The target is an archaeal UPF0147 family protein.

Target sequence: MTSVDEVITLLKEISEDPHATKNTKSKIEGIIKILSAEEELSMRLNKASHELDELASNSDIDSYTRTQLLGVVSALETVDEE

Starting antibody Fv, with its heavy chain (HC) and light chain (LC) each numbered sequentially: VH: EVQLVESGGGLVQPGKSLKLSCEASGFTYKGLPMHWVRQAPGRGLESVAYIRRLRNIIKYADAVKGRFTVSRDNAKNLLFLQMNILKSEDTAMYYCARVFYPREYWGQGTMVTVSS VL: DIQMTQSPSSLPASLGDRVTINCQASQDKPIVVNWYQQKPGKAPKLLIYYNDNLEDGVPSRFSGSGSGRDSSFTISSLESEDIGSYYCQQPDIALWTFGPGTKLEIK

Predicted starting complex, target first:
């Protein structure tokens, strides 16, 4: 089982990667804030899922960063709801 | 052992409907992204539909938009594809797939034949 | 708008041959490519992921390479069980894009 903290860790690793653009890093920080918010888990997961889909679908994202984000999608999908 | 089993295929006339099911078993994870992929006889592979665990993101190939509906029952580990207004070009083997990137799990497929 | 091309579409080869199949995305977007083997009557089987990573249990005679826009798949020495169709595929967050396939046949 994957926790929200594990997903946040993966996202931070991507944002620190030299392949990540400034725009990508900014989007990733937004997703981390969503996941860290004082909201119910189901709402945080729903919002984060949408933002992650938009980021990973972006035509400007390089292939390396996109494959890392696919791993984050899988991790996010295994987070249990309370 | 993990397994995906499709069912519900068959012979159907153009303009009619058919509902496919995919049952997942042996997986330790709650839900995962699920895909429907089809392959017409003698042809290549084509994505049909995609659905996330929360059902909050659903995507369809252009060829099936407005005619096909993907849904899932996570408690029962079931994935569905409702196919309406079937056309001869929908004749294909239909596979379900479940993804934990990069790992993929595929079913054996169920055949749908749309013919007069 | 992204399309995948594969060459050749049909590949007759002899046992023991070195076989190479090429895959290219359209000019609009670089890609990372997976490679699948499909034997008649079976579901596709993932062999290579992310251009050059060998899936567990896949024989070492299979390999892949590439940059972001071009990918190649190689069988170093063809064996009879390698007959089938081979597809490249762009692993995407949602709908996947498959190449048209290469049919590998023993001549």
């Amino acid at each position: 089982m994957t926790s929200v903290d594990e997903v946040i860790t993966l996202l931070k690793e991507i944002s620190e990667d030299p392949h990540a653009t400034k725009n990508t890093k900014s989007k990733i920080e937004g997703i981390i804030k969503i996941l860290s918010a004082e909201e119910e888990l189901s709402m945080r997961l729903n919002k984060a899922s949408h933002e992650l889909d938009e980021l990973a679908s972006n035509s400007d994202i390089d292939s390396y960063t996109r494959t890392q984000l696919l791993g984050v999608v899988s991790a996010l999908e295994t987070v249990d709801e309370e | 052992e993990v397994q995906l089993v499709e069912s519900g295929g068959g012979l159907v006339q153009p303009g009619k409907s058919l509902k496919l099911s995919c049952e997942a078993s042996g997986f330790t994870y709650k839900g995962l992204p699920m895909h429907w992929v089809r392959q017409a006889p003698g042809r290549g592979l084509e994505s049909v539909a995609y659905i996330r665990r929360l059902r909050n993101i659903i995507k369809y190939a252009d060829a099936v938009k407005g005619r096909f509906t993907v849904s899932r029952d996570n408690a029962k580990n079931l994935l569905f594809l409702q196919m309406n207004i079937l056309k001869s070009e929908d004749t294909a083997m239909y596979y379900c797939a479940r993804v934990f990137y990069p790992r993929e799990y595929w079913g054996q497929g169920t055949m749908v034949t749309v013919s007069s | 708008d992204i399309q995948m091309t594969q060459s050749p579409s049909s590949l007759p080869a002899s046992l023991g041959d070195r076989v190479t199949i090429n895959c290219q995305a359209s000019q609009d977007k670089p890609i990372v490519v997976n490679w699948y083997q499909q034997k008649p009557g079976k579901a596709p089987k993932l062999l290579i992921y992310y251009n050059d990573n060998l899936e567990d249990g896949v024989p070492s005679r299979f390999s892949g390479s590439g940059s972001g826009r071009d990918s190649s798949f190689t069988i170093s020495s063809l064996e009879s069980e390698d007959i089938g169709s081979y597809y490249c595929q762009q692993p995407d967050i949602a709908l996947w894009t498959f190449g048209p396939g290469t049919k590998l046949e023993i001549k």

All structures and binding outcomes here are predictions from modelled complexes, not measurements.

## Mutant 1: LC E55I

Is LC E55I favourable or unfavourable for binding?

Prediction: Favourable. Neither glutamate nor isoleucine keeps steady contact with the target from this CDR-L2 position, so the effect is probably indirect. Elsewhere, HC R53 gains a salt bridge to target E81, and HC L54 now packs against target S49 and L76. HC N56 loses its hydrogen bond to target N46, and HC I57 leaves target S49 and H50. This mutant becomes the working design.

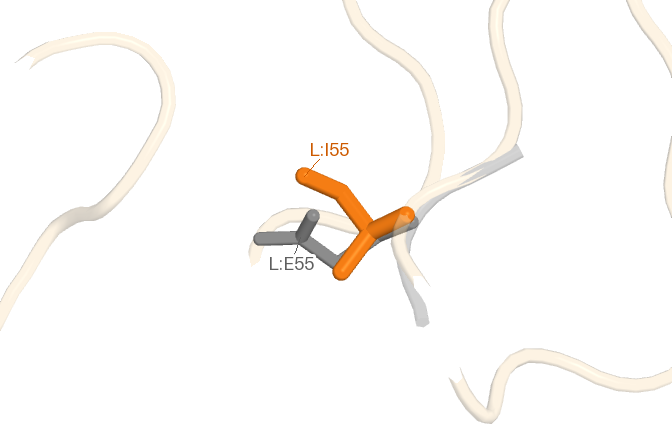
LC E55I, with the old side chain gray and the new one orange; target residues, blue in these close-ups, are too distant to appear here. The close-ups each come from a single predicted structure, whose polar contacts are dashed; some don't hold up in repeat predictions, and the text doesn't count them.

## Mutant 2: HC L32F

The claim is that HC L32F binds better than the working design. Do you agree?

Prediction: Disagree; it binds far worse. The CDR-H1 leucine rests against target T78, whereas the phenylalanine mutant cannot be placed reliably on the target. A rigid aromatic ring may be too bulky here. Leucine stays.

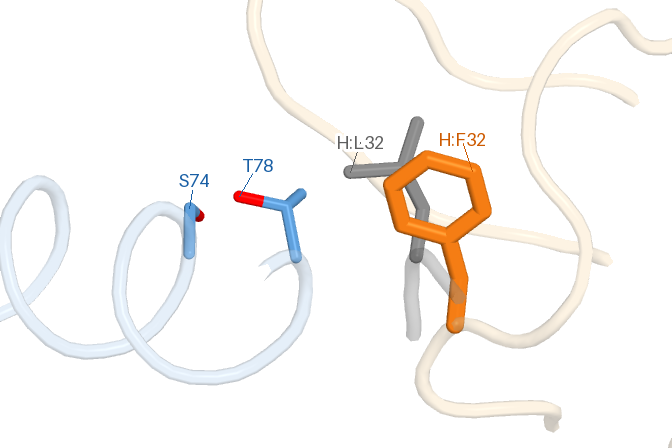
HC L32F beside target S74 and T78.

## Mutant 3: HC F100L and LC N51T

Is there any binding benefit from HC F100L with LC N51T?

Prediction: None; the pair is a liability. In CDR-H3, HC F100 lies against target S74 and A75, but leucine only grazes target T78. LC position 51, in CDR-L2, has no lasting contact in either form. The lost packing is a plausible cause, though this pair cannot separate the changes. Neither is kept.

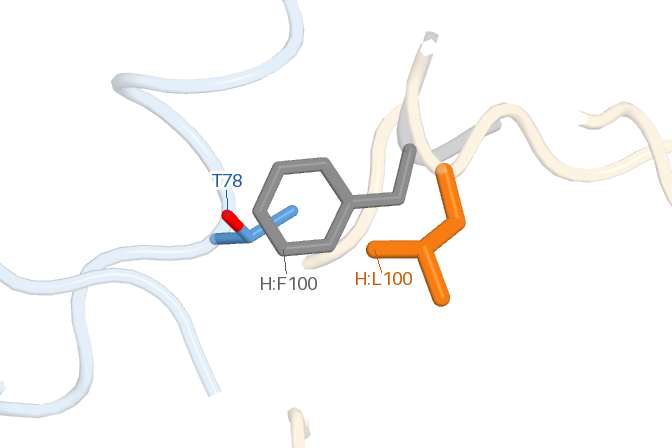
HC F100L with target T78.

## Mutant 4: HC F100L

Is binding diminished by HC F100L alone?

Prediction: Yes, diminished. Where phenylalanine covers target S74 and A75, leucine merely brushes S74, so this change is costly even without LC N51T. Small residues leave a shallow patch on the target helix, which a broad ring probably covers better than a branched side chain. Phenylalanine stays.

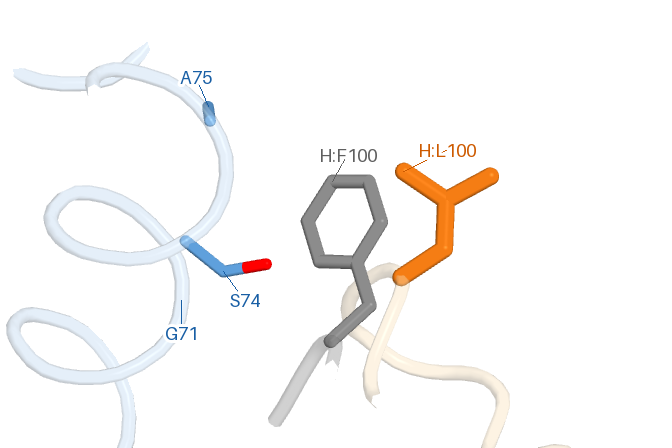
HC F100L with target G71, S74 and A75.

## Mutant 5: HC L54V and R55Y

Would HC L54V with HC R55Y improve on the working design?

Prediction: No, a large step backward. Both positions are in CDR-H2. HC L54 nestles against target L45, S49, L76 and E77, and its backbone hydrogen-bonds to E77. HC R55 lies along target N46, S49 and H50, with a hydrogen bond to S49 and a salt bridge to D53.

The mutant has no convincing bound arrangement. Valine has less reach and tyrosine cannot form the salt bridge, so either could be responsible. Both are dropped.

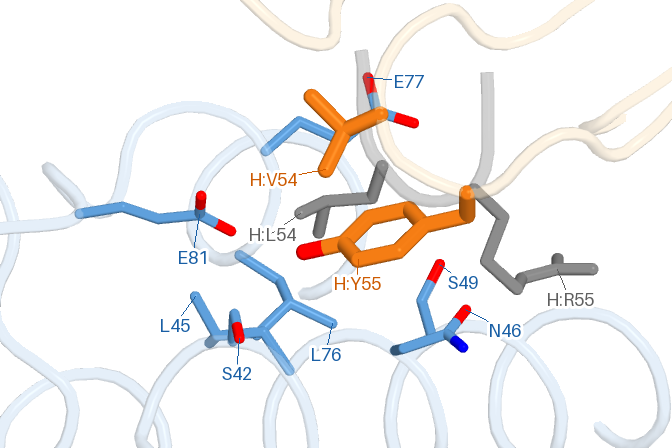
HC L54V and R55Y near target L45, N46, S49, L76 and E77.

## Mutant 6: HC F100L and LC D92S

Is HC F100L with LC D92S favourable or unfavourable for binding?

Prediction: Strongly unfavourable. The leucine packs against target S74 but misses A75, and HC R55 loses its hydrogen bond to target S49. The drop exceeds that of HC F100L alone, suggesting an added cost from LC D92S. That CDR-L3 position makes no steady target contact before or after, so the reason is unclear. Neither change is kept.

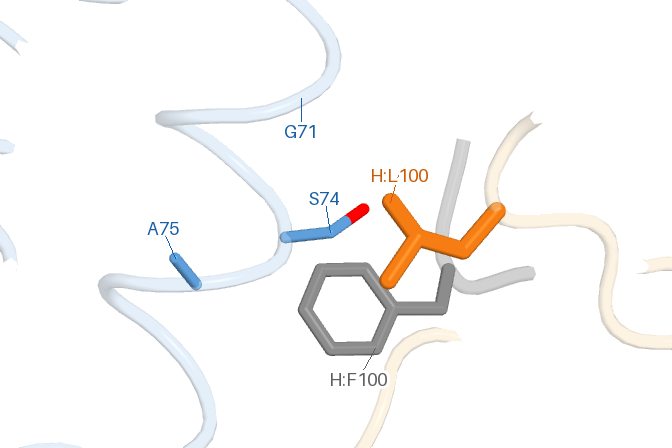
HC F100L with target G71, S74 and A75.

## Mutant 7: HC M34S

Would you agree that HC M34S binds better than the working design?

Prediction: Disagree; it is about equal. Neither methionine nor the smaller, polar serine engages the target from this CDR-H1 position, which fits the neutral result. The working design keeps methionine.

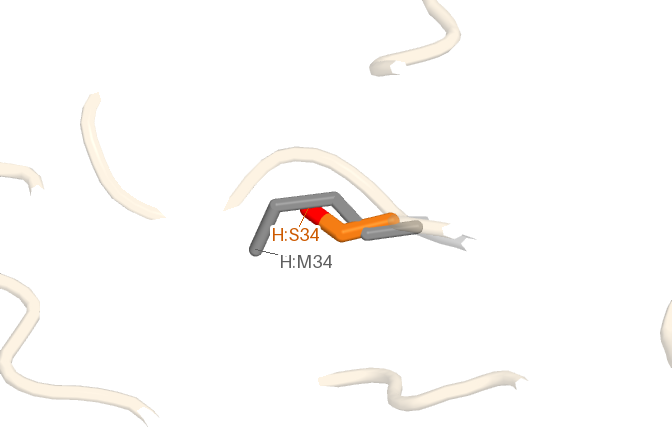
HC M34S, with no target residue close enough to draw.

## Mutant 8: HC F100Y

Does HC F100Y bring any binding benefit?

Prediction: No benefit, no harm. Tyrosine preserves the packing against target S74 and A75 and also reaches T78, without a clear gain. Set beside the leucine mutants, this suggests that the aromatic ring matters and the hydroxyl is optional. Phenylalanine is retained.

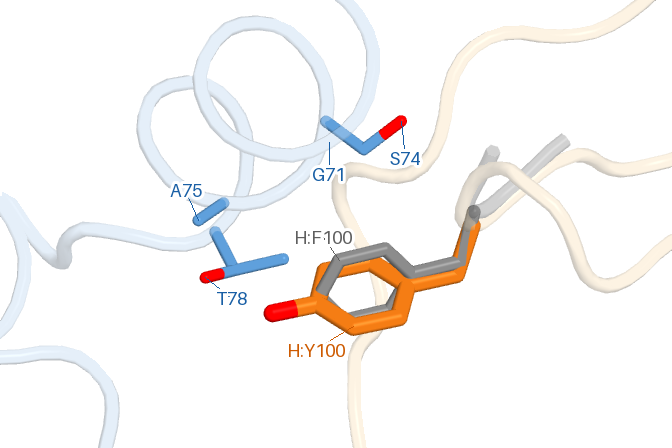
HC F100Y with target G71, S74, A75 and T78.

## Mutant 9: HC L54I and LC Y49N

Is binding diminished by HC L54I with LC Y49N?

Prediction: No, it is about the same. Isoleucine reproduces leucine's packing against target L45, S49, L76 and E77, along with the backbone hydrogen bond to E77. This partly hydrophobic site seems to accept either shape at the same size. LC position 49, in the framework, has no steady contact either way. The working design is unchanged.

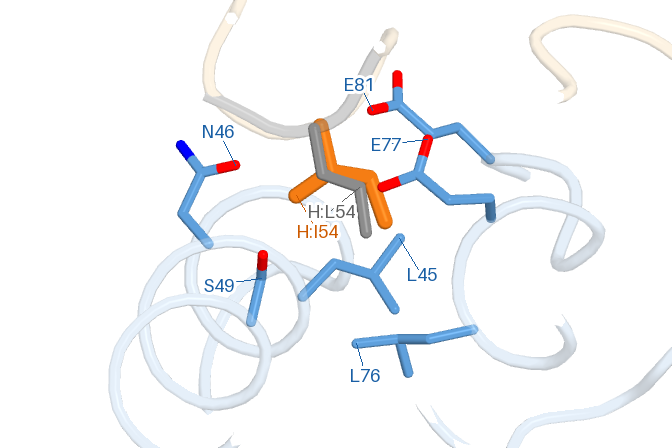
HC L54I among target L45, N46, S49, L76, E77 and E81.

## Mutant 10: HC Y101K

Would HC Y101K be an improvement on the working design?

Prediction: No, a step backward. This CDR-H3 tyrosine leans on target T67 and L70, and its backbone hydrogen-bonds to S74. Lysine makes only glancing contact with S74, and neighbouring HC F100 loses its hold on target S74 and A75. A flexible, charged side chain seems a poor substitute for a ring on this uncharged surface. Tyrosine stays.

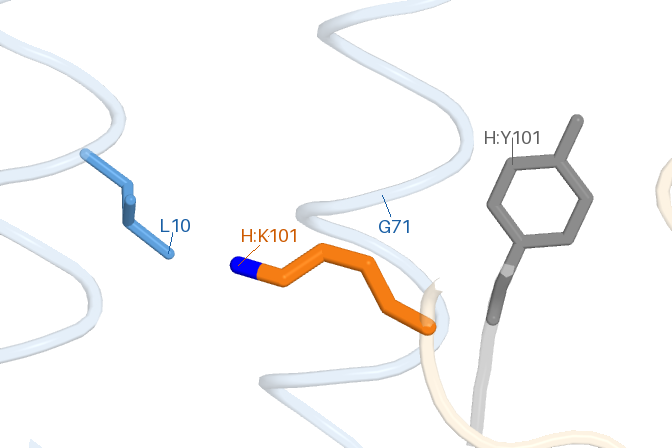
HC Y101K with target L10 and G71.

## Mutant 11: HC R52S and LC Y50V

Is HC R52S with LC Y50V favourable or unfavourable for binding?

Prediction: Strongly unfavourable. HC R52, in CDR-H2, forms salt bridges with target D53 and E77 and packs against V73 and E77. LC Y50, in CDR-L2, covers target T67 and L70. With both shortened, no dependable complex emerges. Losing either the charge pairing or the ring could explain this, and both changes are discarded.

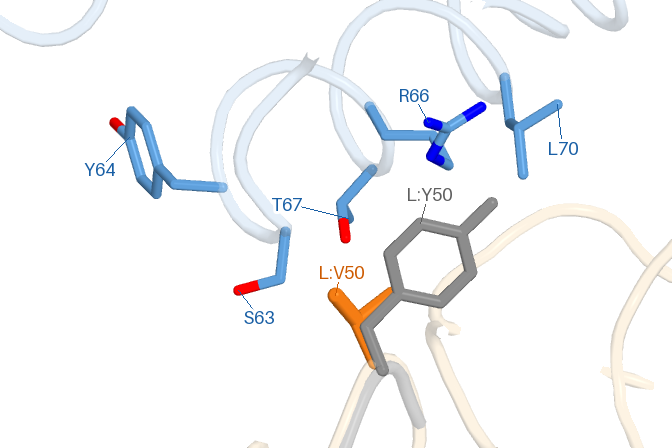
LC Y50V with target S63, Y64, R66, T67 and L70.

## Mutant 12: HC R53K and LC I55A

Suppose HC R53K with LC I55A is claimed to bind better than the working design. Do you agree?

Prediction: Disagree; it binds far worse. HC R53, in CDR-H2, hydrogen-bonds to the backbone of target E77 and V79, packs against E77 and forms a salt bridge with E81. Lysine keeps only the hydrogen bonds to E77, and HC F100 slips off target A75.

Charge alone may not replace arginine's branched array of hydrogen-bond donors. However, LC I55A, though it makes no steady contact, alters the position that helped in mutant 1 and may share the cost. Neither is kept.

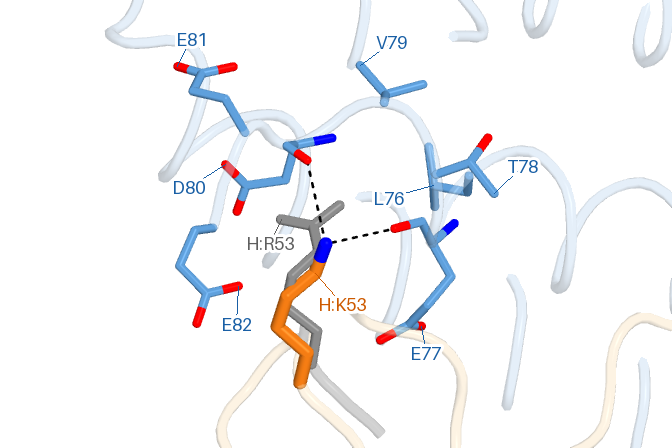
HC R53K beside target residues L76 through E82.

## Mutant 13: HC R53H and Y101F

Is there any binding benefit from HC R53H with HC Y101F?

Prediction: None; the pair is a serious liability. The modelled placement is too uncertain to read new contacts. Histidine is shorter than arginine and mostly uncharged, so it probably cannot hold target V79 and E81. Phenylalanine retains the ring that meets target T67 and L70 and removes only a hydroxyl, but its own effect is unknown. Both are dropped.

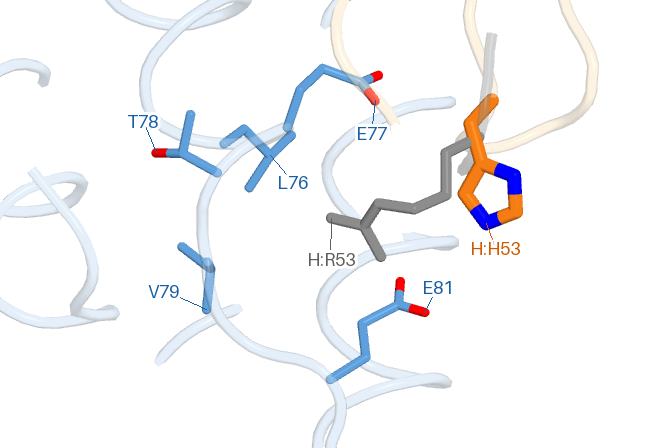
HC R53H near target L76, E77, T78, V79 and E81.

## Mutant 14: HC R53H

Is binding diminished by HC R53H alone?

Prediction: Yes, greatly. Of arginine's contacts, only the bond from its own backbone to target E77 survives. The side-chain hydrogen bonds, packing and E81 salt bridge disappear, and HC R55 loses its hydrogen bond to target S49. This change suffices for a large loss without HC Y101F, suggesting that the site needs arginine's reach and donors. Arginine stays.

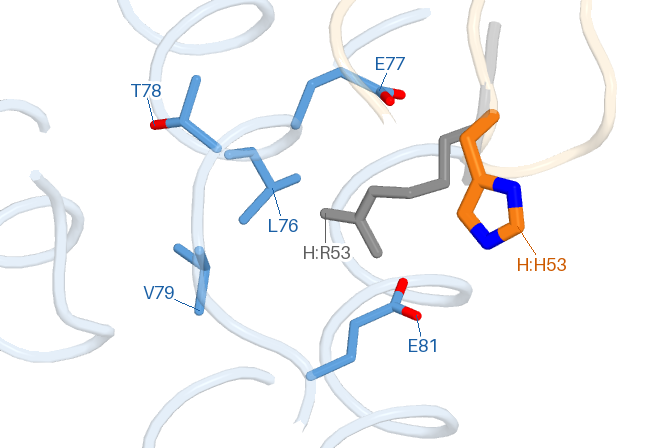
HC R53H with target L76, E77, T78, V79 and E81.

## Mutant 15: HC I58K and LC A94G

Would HC I58K with LC A94G improve on the working design?

Prediction: Yes, an improvement. Neither position, in CDR-H2 and CDR-L3 respectively, contacts the target steadily before or after. Yet HC L32 now packs against target S74, LC K29 meets target R66, and the backbone of LC P30 hydrogen-bonds to R66. The loops may settle differently, perhaps helped by glycine's flexibility, but neither change can be credited alone. Both enter the working design.

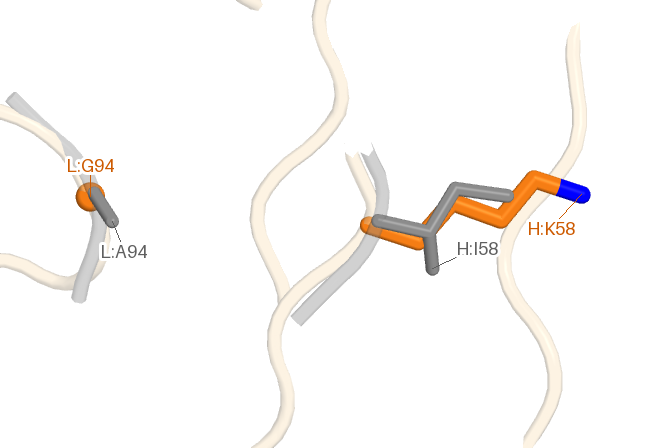
HC I58K and LC A94G, with no target residue close enough to draw.

## Mutant 16: HC Y29M and L54F

Is HC Y29M with HC L54F favourable or unfavourable for binding?

Prediction: Strongly unfavourable. HC Y29, in CDR-H1, rests on target T78, while HC L54 fits among target L45, S49, L76 and E77. The mutant finds no reliable position on the target. Phenylalanine may crowd a site that accepts leucine and isoleucine, or methionine may poorly replace the tyrosine ring. Neither is kept.

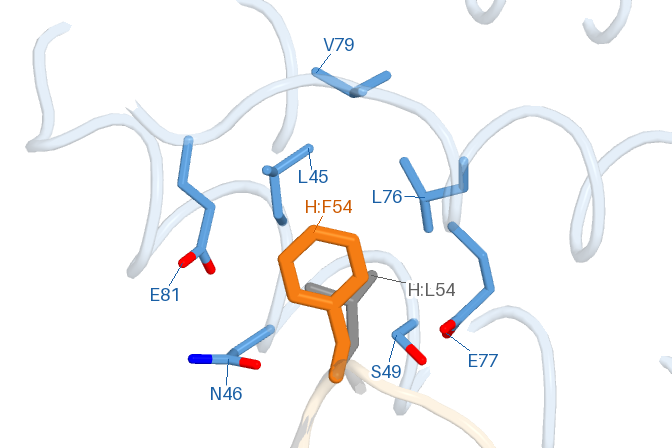
HC L54F among target L45, N46, S49, L76, E77, V79 and E81.

## What the predictions favor

The best design is mutant 15, which carries LC E55I, HC I58K and LC A94G. It has a confidently modelled interface and is predicted to bind far better than the start.

Final sequence: VH: EVQLVESGGGLVQPGKSLKLSCEASGFTYKGLPMHWVRQAPGRGLESVAYIRRLRNIKKYADAVKGRFTVSRDNAKNLLFLQMNILKSEDTAMYYCARVFYPREYWGQGTMVTVSS VL: DIQMTQSPSSLPASLGDRVTINCQASQDKPIVVNWYQQKPGKAPKLLIYYNDNLIDGVPSRFSGSGSGRDSSFTISSLESEDIGSYYCQQPDIGLWTFGPGTKLEIK

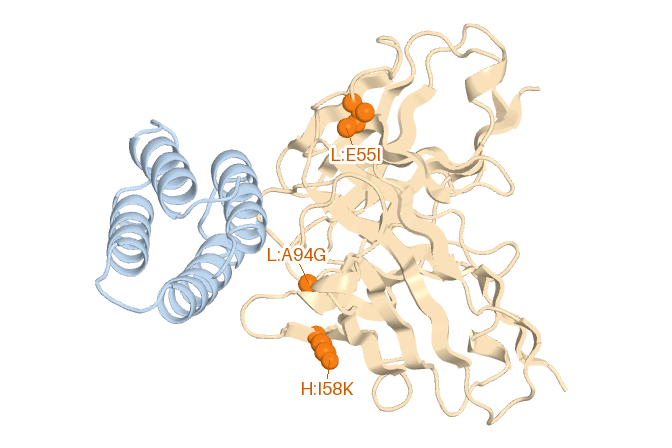
The final complex, with the target pale blue, the binder pale orange and the changed side chains as orange spheres.

The predictions favor arginines in CDR-H2 facing the target's acidic residues: HC R52 for D53 and E77, HC R53 for E81 and the nearby backbone, and HC R55 for D53. Only HC R53 is tested alone. Among them, HC position 54 suits leucine or isoleucine against target L45 and L76.

Along the uncharged helical surface, they favor leucine at HC 32 and phenylalanine or tyrosine at HC 100, near target S74, A75 and T78. Tyrosine is preferred to lysine at HC 101, although it has no steady contact in the final model. LC P30, V32, Y50 and I93 extend the interface over target S63, R66, T67 and L70.

The models argue against shortening the arginines, enlarging HC L32, or giving up the CDR-H3 rings. Both predicted gains come from positions without steady target contact, so a promising approach is to preserve the contacting side chains and vary the residues around them.